# Side-chain substitutions in a minibinder against a flavodoxin-like protein

The target was a flavodoxin-like domain-containing protein from Microbacteriaceae, and the binder was a 91-residue helical miniprotein. All structures and binding outcomes were computational predictions, and none was measured.

Target sequence: MNDTAPAARAAIVYESMFGSTRRVAEAVADGLRPFASVTLIKVKDAPEAFPEADLLLVGAPTHVHSLSRPSTRVEAAKWGDDPARRLTLEPDAEGIGVREWLETCGDVPPRFAAFDTRADMTEIFSGSAAVAIDKRLRRLGSHRLLAKHSFLVDKDSALEAGQLDDAREWGRTIGAALRATAAV

Starting binder sequence: ILEYTIAAVVMEDDVSIEDLRKMLKAAVKIEKKGDKKVYKEFSKLYKILNELKDEGKSDEEIKKALRKESRKFMKENGMSVEGVLSKIFLP

Co-folded model of the target and the binder:
């Protein structure tokens, strides 16, 4: 590595059932990479601590108003078995999710931002997994860098038009904010 | 709306009473011009919530009463937990 003063270090931890939340996480990472060294981590592989990261991003699908639970992950997995739905279950979709991982998390980076995927409807009805993420990370002592962001899916769990472009832009906005707070 | 509202009442412990109240208030308003059976059920849930809150009942007592009524409605209409979840976006 030729760079003697690397950008800030960011970790993105994500959960995804059918790929839409993963694609959002990848797009956010793409937008963030000009500003930070980014490590993209599936929740099943996520560590309980990030002693050398400056920023933690956490993303999850919204199930039943909040973060997924084992029962909702089992139900979603049945969708992957239905050929009429044309959904491919992500390799570790039925394992632990962000809900369980956050319960074990200890040392978190000083700054965070949360995102989710959710139905395109009024948030009072869909809820937002990112609200739960935001609350837990604040309790762990991290500080919100930006307000949570929701990315919208249709009834077939597909991201609506423009959502990935919005995710890349959100990543750039996070990177700019991180640079502003970390400048020396 | 029906499936999202029922799921929040029956399945999710993390939803606060105030969020359930806001959700039910909005659901009643929407279903007033929609399905009359659903409108009647959401109106009933909203009434139960508000009455028990006014009586000083705990959040747990309120949720228990809402769940009891919602499960009754589900049985009367041939609805299952699995059926409700199948109609919610689980991205």
């Amino acid at each position: 590595m030729n760079d003697t003063a690397p950008a800030a270090r960011a970790a993105i931890v994500y959960e995804s059932m059918f790929g839409s939340t993963r694609r959002v996480a990848e797009a956010v990472a793409d937008g963030l990479r000009p500003f930070a060294s980014v490590t993209l981590i599936k929740v099943k592989d996520a560590p309980e601590a990030f002693p050398e990261a400056d920023l933690l991003l956490v993303g999850a699908p919204t199930h039943v108003h909040s973060l997924s639970r084992p029962s909702t992950r089992v139900e979603a997995a049945k969708w992957g078995d239905d050929p009429a739905r044309r959904l491919t279950l992500e390799p570790d979709a039925e394992g632990i999710g962000v809900r369980e991982w956050l319960e074990t998390c200890g040392d978190v980076p000083p700054r965070f931002a949360a995102f989710d995927t959710r139905a395109d409807m009024t948030e009072i009805f869909s809820g937002s997994a990112a609200v739960a993420i935001d609350k837990r990370l604040r309790r762990l002592g991290s500080h919100r860098l930006l307000a949570k962001h929701s990315f919208l899916v249709d009834k077939d769990s597909a991201l609506e038009a423009g959502q990935l472009d919005d995710a890349r832009e959100w990543g750039r906005t996070i990177g700019a904010a991180l640079r502003a707070t970390a400048a020396v | 709306i029906l499936e999202y509202t029922i799921a929040a009442v029956v399945m999710e412990d993390d939803v606060s009473i105030e969020d359930l109240r806001k959700m039910l208030k909005a659901a009643v308003k929407i279903e007033k011009k929609g399905d009359k059976k659903v409108y009647k059920e959401f109106s009933k849930l909203y009434k139960i919530l508000n009455e028990l809150k006014d009586e000083g009942k705990s959040d747990e007592e309120i949720k228990k009463a809402l769940r009891k009524e919602s499960r009754k409605f589900m049985k009367e209409n041939g609805m299952s937990v699995e059926g409700v979840l199948s109609k919610i976006f689980l991205p």

In the starting design, binder residues I1, Y4, M23, A26, A27 and I30 gathered around the target's F125. In the loop after the binder's first helix, E12 and D14 formed salt bridges with target R69 and R99, while V15 lay against target H65. At the binder's far end, F89 rested on target A119 and V153 to K155, L90 on target H63, E75, A76 and W79, and P91 on target P61, T117 and V153.

1. Were the binder to take on E12Q and F89Q, the predicted result would be improved binding. Residue 12 exchanged its salt bridges for hydrogen bonds to the backbone of target H63 and V64. Residue 89 kept its packing against target A119 and gained a hydrogen bond to the D154 backbone. Neutral amides may have suited these exposed backbone groups, though neither substitution was tested alone. Both were carried forward.

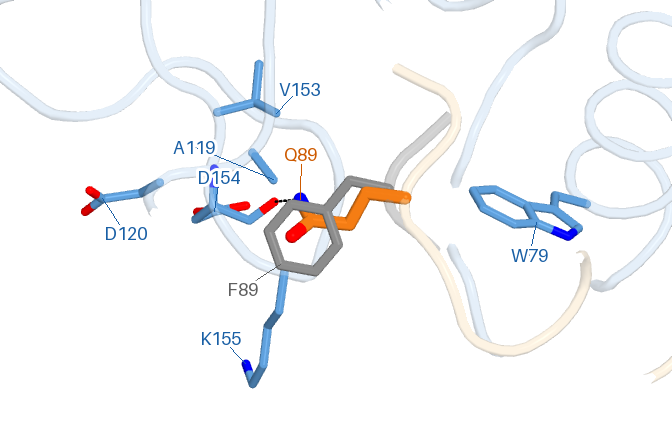
F89Q beside target A119, V153, D154 and K155, with the old side chain gray, the new one orange and target residues blue. Throughout, dashed lines are the polar contacts of just the one model drawn; the description keeps to bonds found in a majority of the models.

2. I1M and A27E gave what was likely a better binder than the best design so far. The longer, flexible M1 reached target M121 as well as F125, plausibly covering more of this nonpolar patch. E27, in the second helix, touched F125 as alanine had. Binder M11 and Q12 gained hydrogen bonds to target R69 and R99, respectively. Both substitutions were kept.

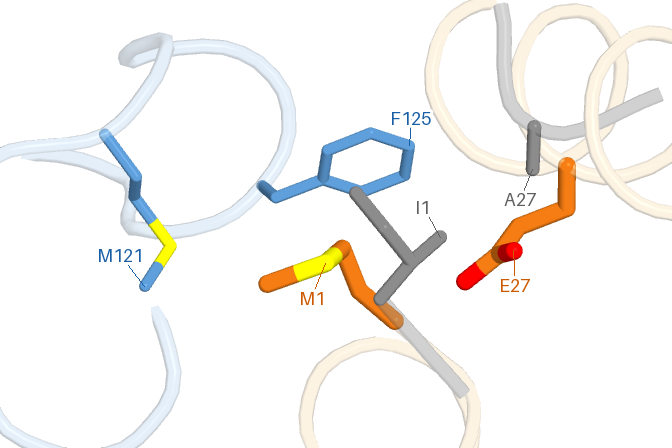
I1M and A27E beside target M121 and F125.

3. In the E27A and S86K mutant, predicted recognition of the target was poorer than in the best design so far. Residue 27 still met target F125, and residue 86, in the fifth helix, stayed peripheral. The cost may have been indirect, since binder M1 left target M121, and binder D19 and M23 left target H65. The pair was dropped.

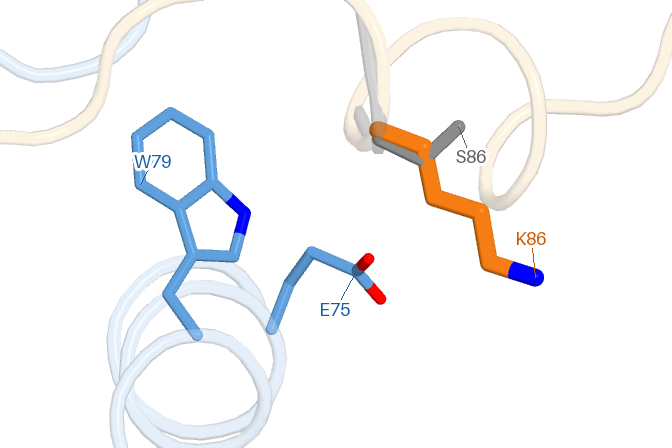
S86K beside target E75 and W79.

4. With V9I and L90I, the expected result was essentially no change in binding. Neither side chain at position 9, in the first helix, touched the target consistently. I90 traded target E75 for M17, F18 and W79, and its backbone bonded to S157. Binder M11 and P91 lost backbone hydrogen bonds, perhaps offsetting those gains. Neither substitution was kept.

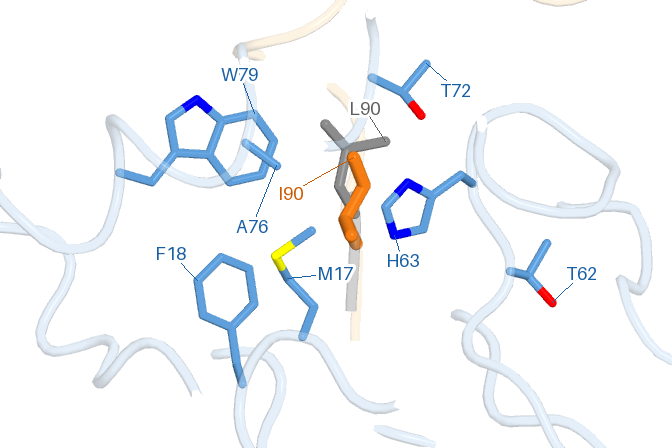
L90I among target M17, F18, H63, A76 and W79.

5. M23Y and A26W likely made a far poorer binder than the best design so far. Both second-helix positions kept their target partners, and Y23 added F125 to H65 and I124. Two large rings may nevertheless have shifted the fit, as binder D19 left target H65 and binder M11 lost its bond to target R69. Both were discarded.

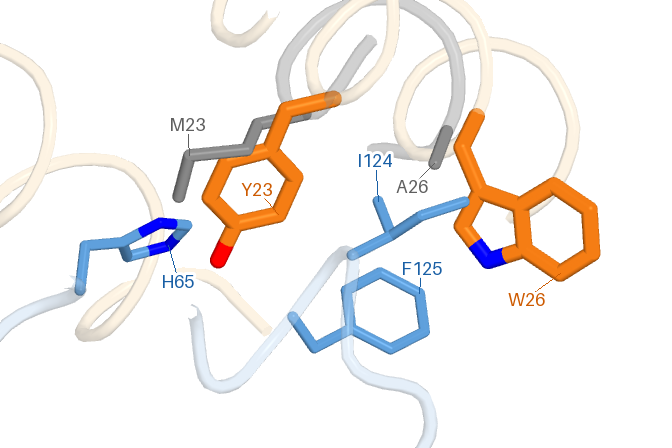
M23Y and A26W beside target H65, I124 and F125.

6. In the M1I and M11Q mutant, modelled recognition was far poorer. I1 held target F125 but no longer reached M121. Residue 11, in the first helix, gave up packing against target V64 and a backbone bond to R69 for a hydrogen bond to S71. Reduced nonpolar contact at both sites was a plausible cause, and both methionines stayed.

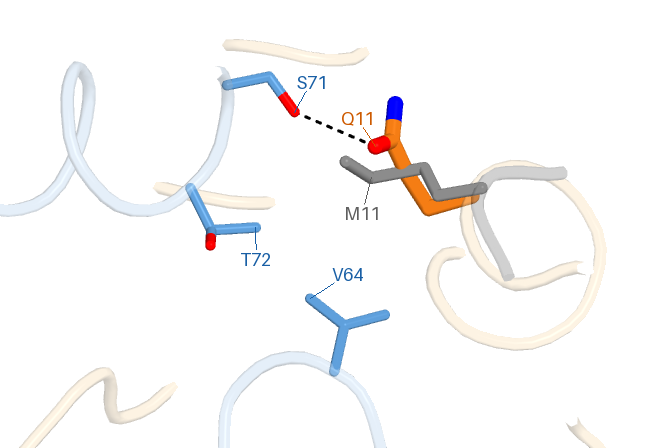
M11Q beside target V64, S71 and T72.

7. Taking on M11Y and L90F was predicted to weaken binding. Y11 kept target V64 and added T72 and S71, but lost the R69 bond. F90 added target W79 and a backbone bond to S157. Meanwhile binder Q12 lost its V64 packing and R99 bond on the target, suggesting that the added bulk disturbed its loop. Neither was adopted.

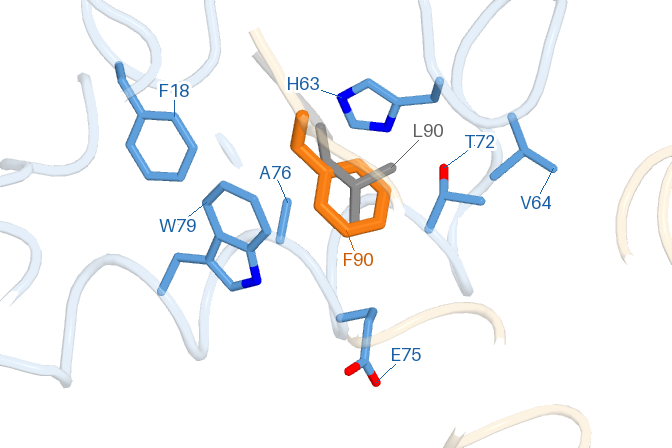
L90F among target H63, E75, A76 and W79.

8. M1F and E27A gave what was likely a much poorer binder. F1 touched target M121 and F125 just as methionine had, and A27 remained on F125. Although binder D19 left target H65, the contacts did not explain so large a decline. The mutant was set aside.

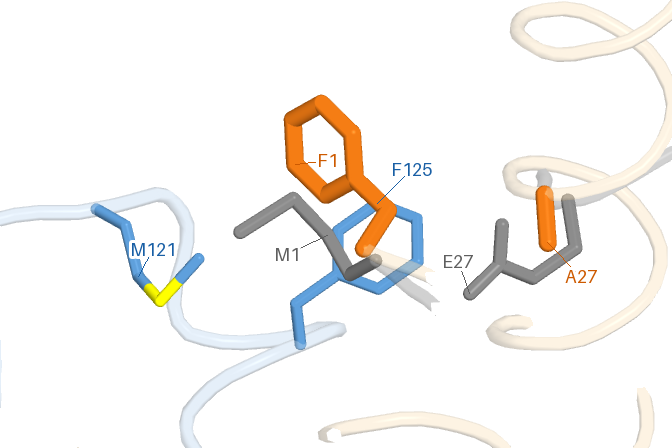
M1F and E27A beside target M121 and F125.

9. In the D19S and Q89V mutant, computed recognition was about equal to that of the best design so far. S19, in the second helix, largely withdrew from target H65. V89 could not keep the side-chain bond to target D154, but lay against K155 and S157 as well as A119, which may have compensated. The pair was not retained.

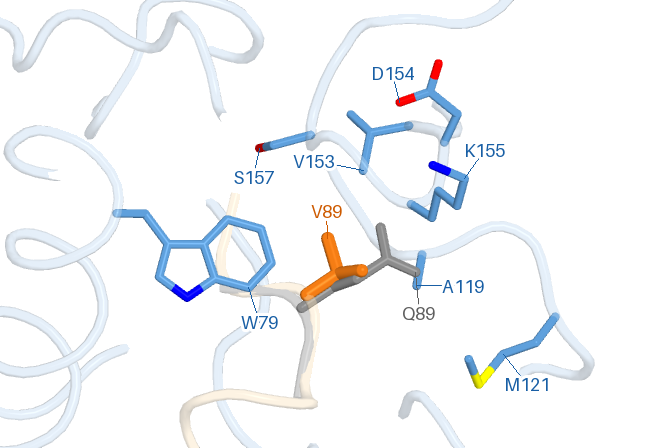
Q89V beside target A119, D154, K155 and S157.

10. With A8S and M23G, the predicted result was a large loss of binding. S8, in the first helix, settled against target H65, but G23 lost the methionine's packing against H65 and I124. Glycine probably left a gap, and may also have loosened the second helix. Neither substitution went forward.

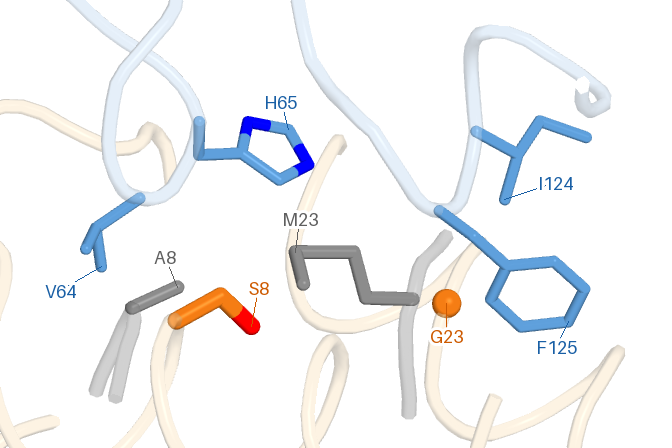
M23G and A8S beside target V64, H65, I124 and F125.

11. M1I and Q89T likely made a poorer binder than the best design so far. Isoleucine again fell short of target M121. T89 only grazed the target, losing the A119 packing and D154 hydrogen bond. Both shorter, branched side chains seemed to lack the reach of those they replaced, and both were dropped.

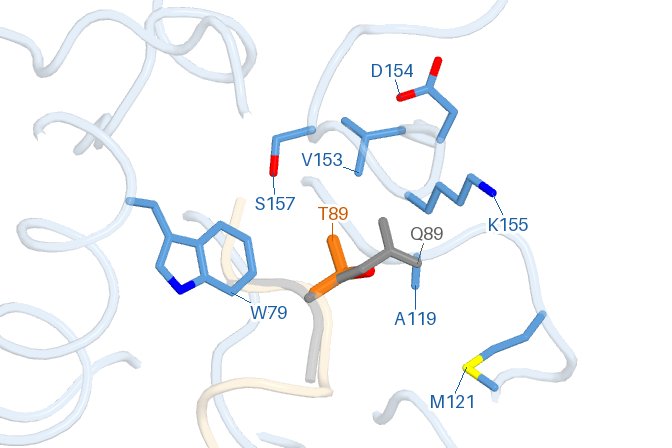
Q89T beside target A119, V153, D154 and K155.

12. In the L90F and P91F mutant, predicted recognition was far poorer. F90 again added target W79 and S157. The terminal F91 spread onto target T62, T117, R118 and A119, but lost the backbone bond to H63. Distant binder residues M1, M11 and Q12 also lost contacts, so the enlarged tail may have shifted the whole binder. It was not kept.

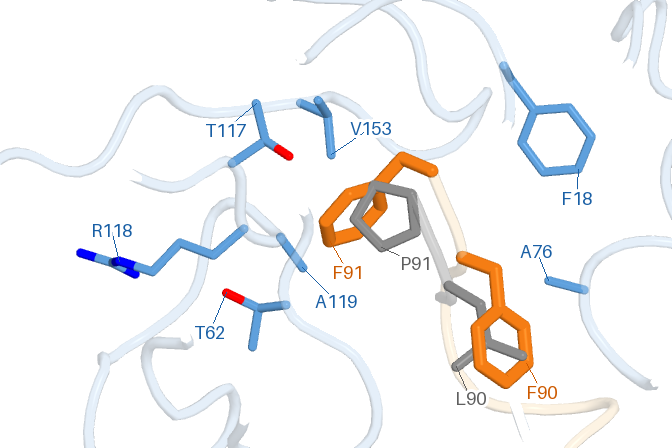
P91F and L90F among target T62, A76, T117, R118, A119 and V153.

13. Taking on Q89Y and L90W was expected to reduce binding. Y89 lay against target D154 without the former hydrogen bond, while W90 extended to target V64, T72 and W79. Binder M11, Q12 and P91 each lost hydrogen bonding, which the broader aromatic packing apparently did not repay. Both substitutions were discarded.

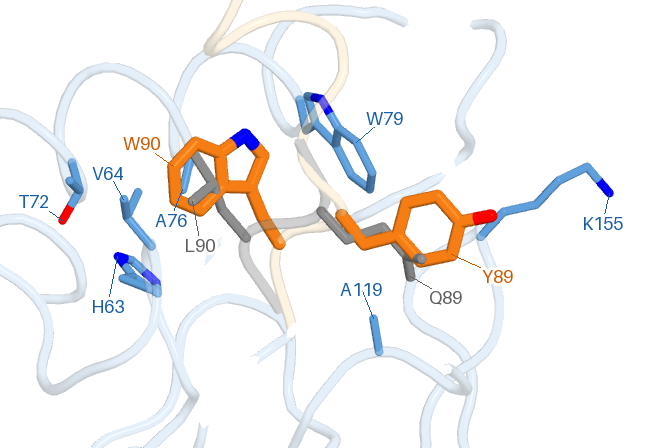
L90W and Q89Y among target H63, V64, T72, W79, A119 and K155.

14. E82Y and I88E gave what was likely a far poorer binder. Both positions had been marginal to the interface. Y82, in the fifth helix, now leaned on target E75, while residue 88 lost its faint contact with target W79. Binder L90 came away from target E75 and A76, hinting that the new ring or the relocated charge unsettled the tail. Neither was retained.

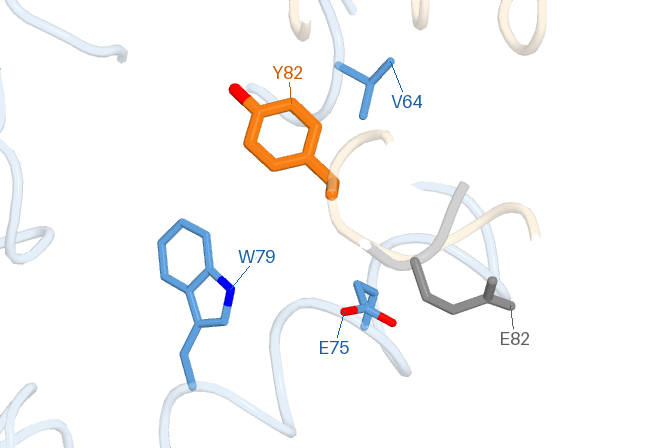
E82Y beside target V64, E75 and W79, with the old binder laid onto the new pose.

15. In the Q12D and D19S mutant, modelled recognition was poorer. D12 lost the glutamine's hydrogen bonds to target H63, V64, R69 and R99, and formed no salt bridge in return. Aspartate is shorter and lacks an amide donor, which probably mattered here. S19 again only brushed target H65. The pair was dropped.

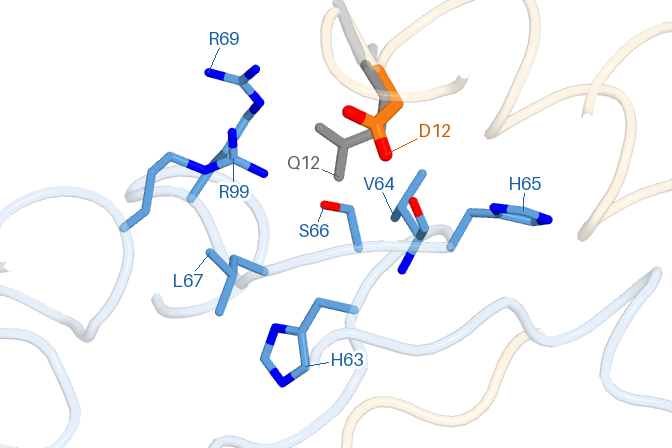
Q12D among target H63, V64, R69 and R99.

16. With D14Y and S86H, the computed result was a large loss of binding. Y14 lay against target R99 and A132, giving up the R99 salt bridge and a hydrogen bond to S66. Nearby, binder Q12 lost its hold on target H63 and V64. New hydrogen bonds from H86 to target R85 apparently could not offset this disruption. Neither was adopted.

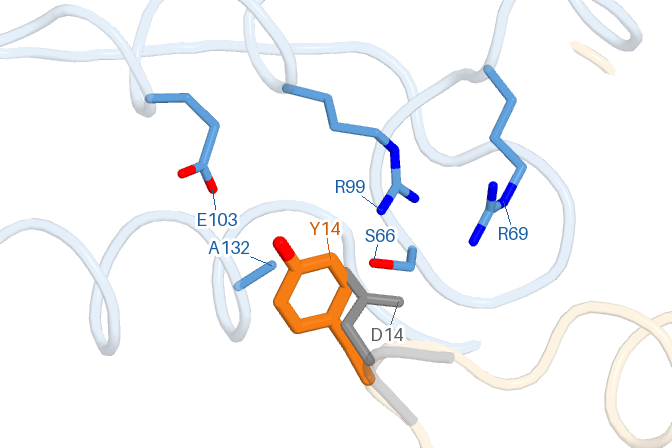
D14Y among target S66, R69, R99 and A132.

17. A7L and E27H likely made a poorer binder than the best design so far. Despite its size, L7 in the first helix touched target V64 less than alanine had, while H27 stayed on target F125. Binder M11 and Q12 lost hydrogen bonds, possibly because leucine displaced the helix. Both were set aside.

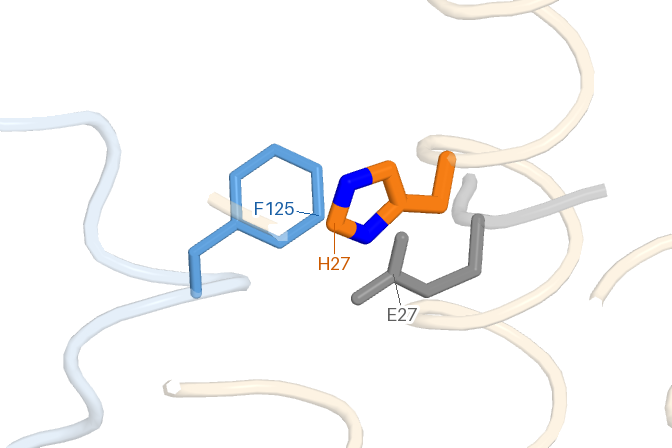
E27H beside target F125.

The best design overall was the second mutant, carrying I1M, E12Q, A27E and F89Q. It was predicted to bind far better than the starting design, and its interface was modelled with confidence.

Final binder sequence: MLEYTIAAVVMQDDVSIEDLRKMLKAEVKIEKKGDKKVYKEFSKLYKILNELKDEGKSDEEIKKALRKESRKFMKENGMSVEGVLSKIQLP

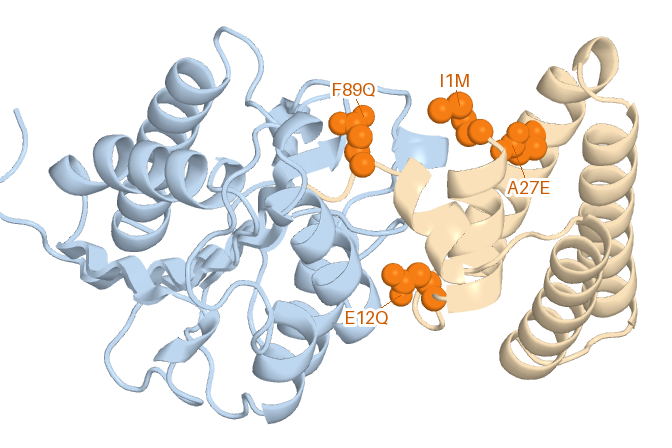
The final complex, with the target pale blue, the binder pale orange and the side chains that differ from the start as orange spheres.

Because substitutions came in pairs, preferences at single positions remained inferences. Around target M121, I124 and F125, the predictions favored flexible methionines at binder positions 1 and 23, supported by Y4, a small A26, E27 and I30. Every mutant that replaced M1, M23 or E27 fared worse. Against target H63 to R69 and R99, they favored a small A7, a nonpolar M11, a long neutral amide at 12 and a carboxylate at 14.

In the binder's tail, the predictions favored glutamine at 89 to bond with the target's D154 backbone, a medium aliphatic side chain at 90 against target H63 and A76, and proline at 91. V89 and I90 appeared tolerable. The predictions weighed against glycine at 23, aspartate at 12, and aromatic rings added at the interface, which accompanied poorer modelled binding even when they touched more of the target.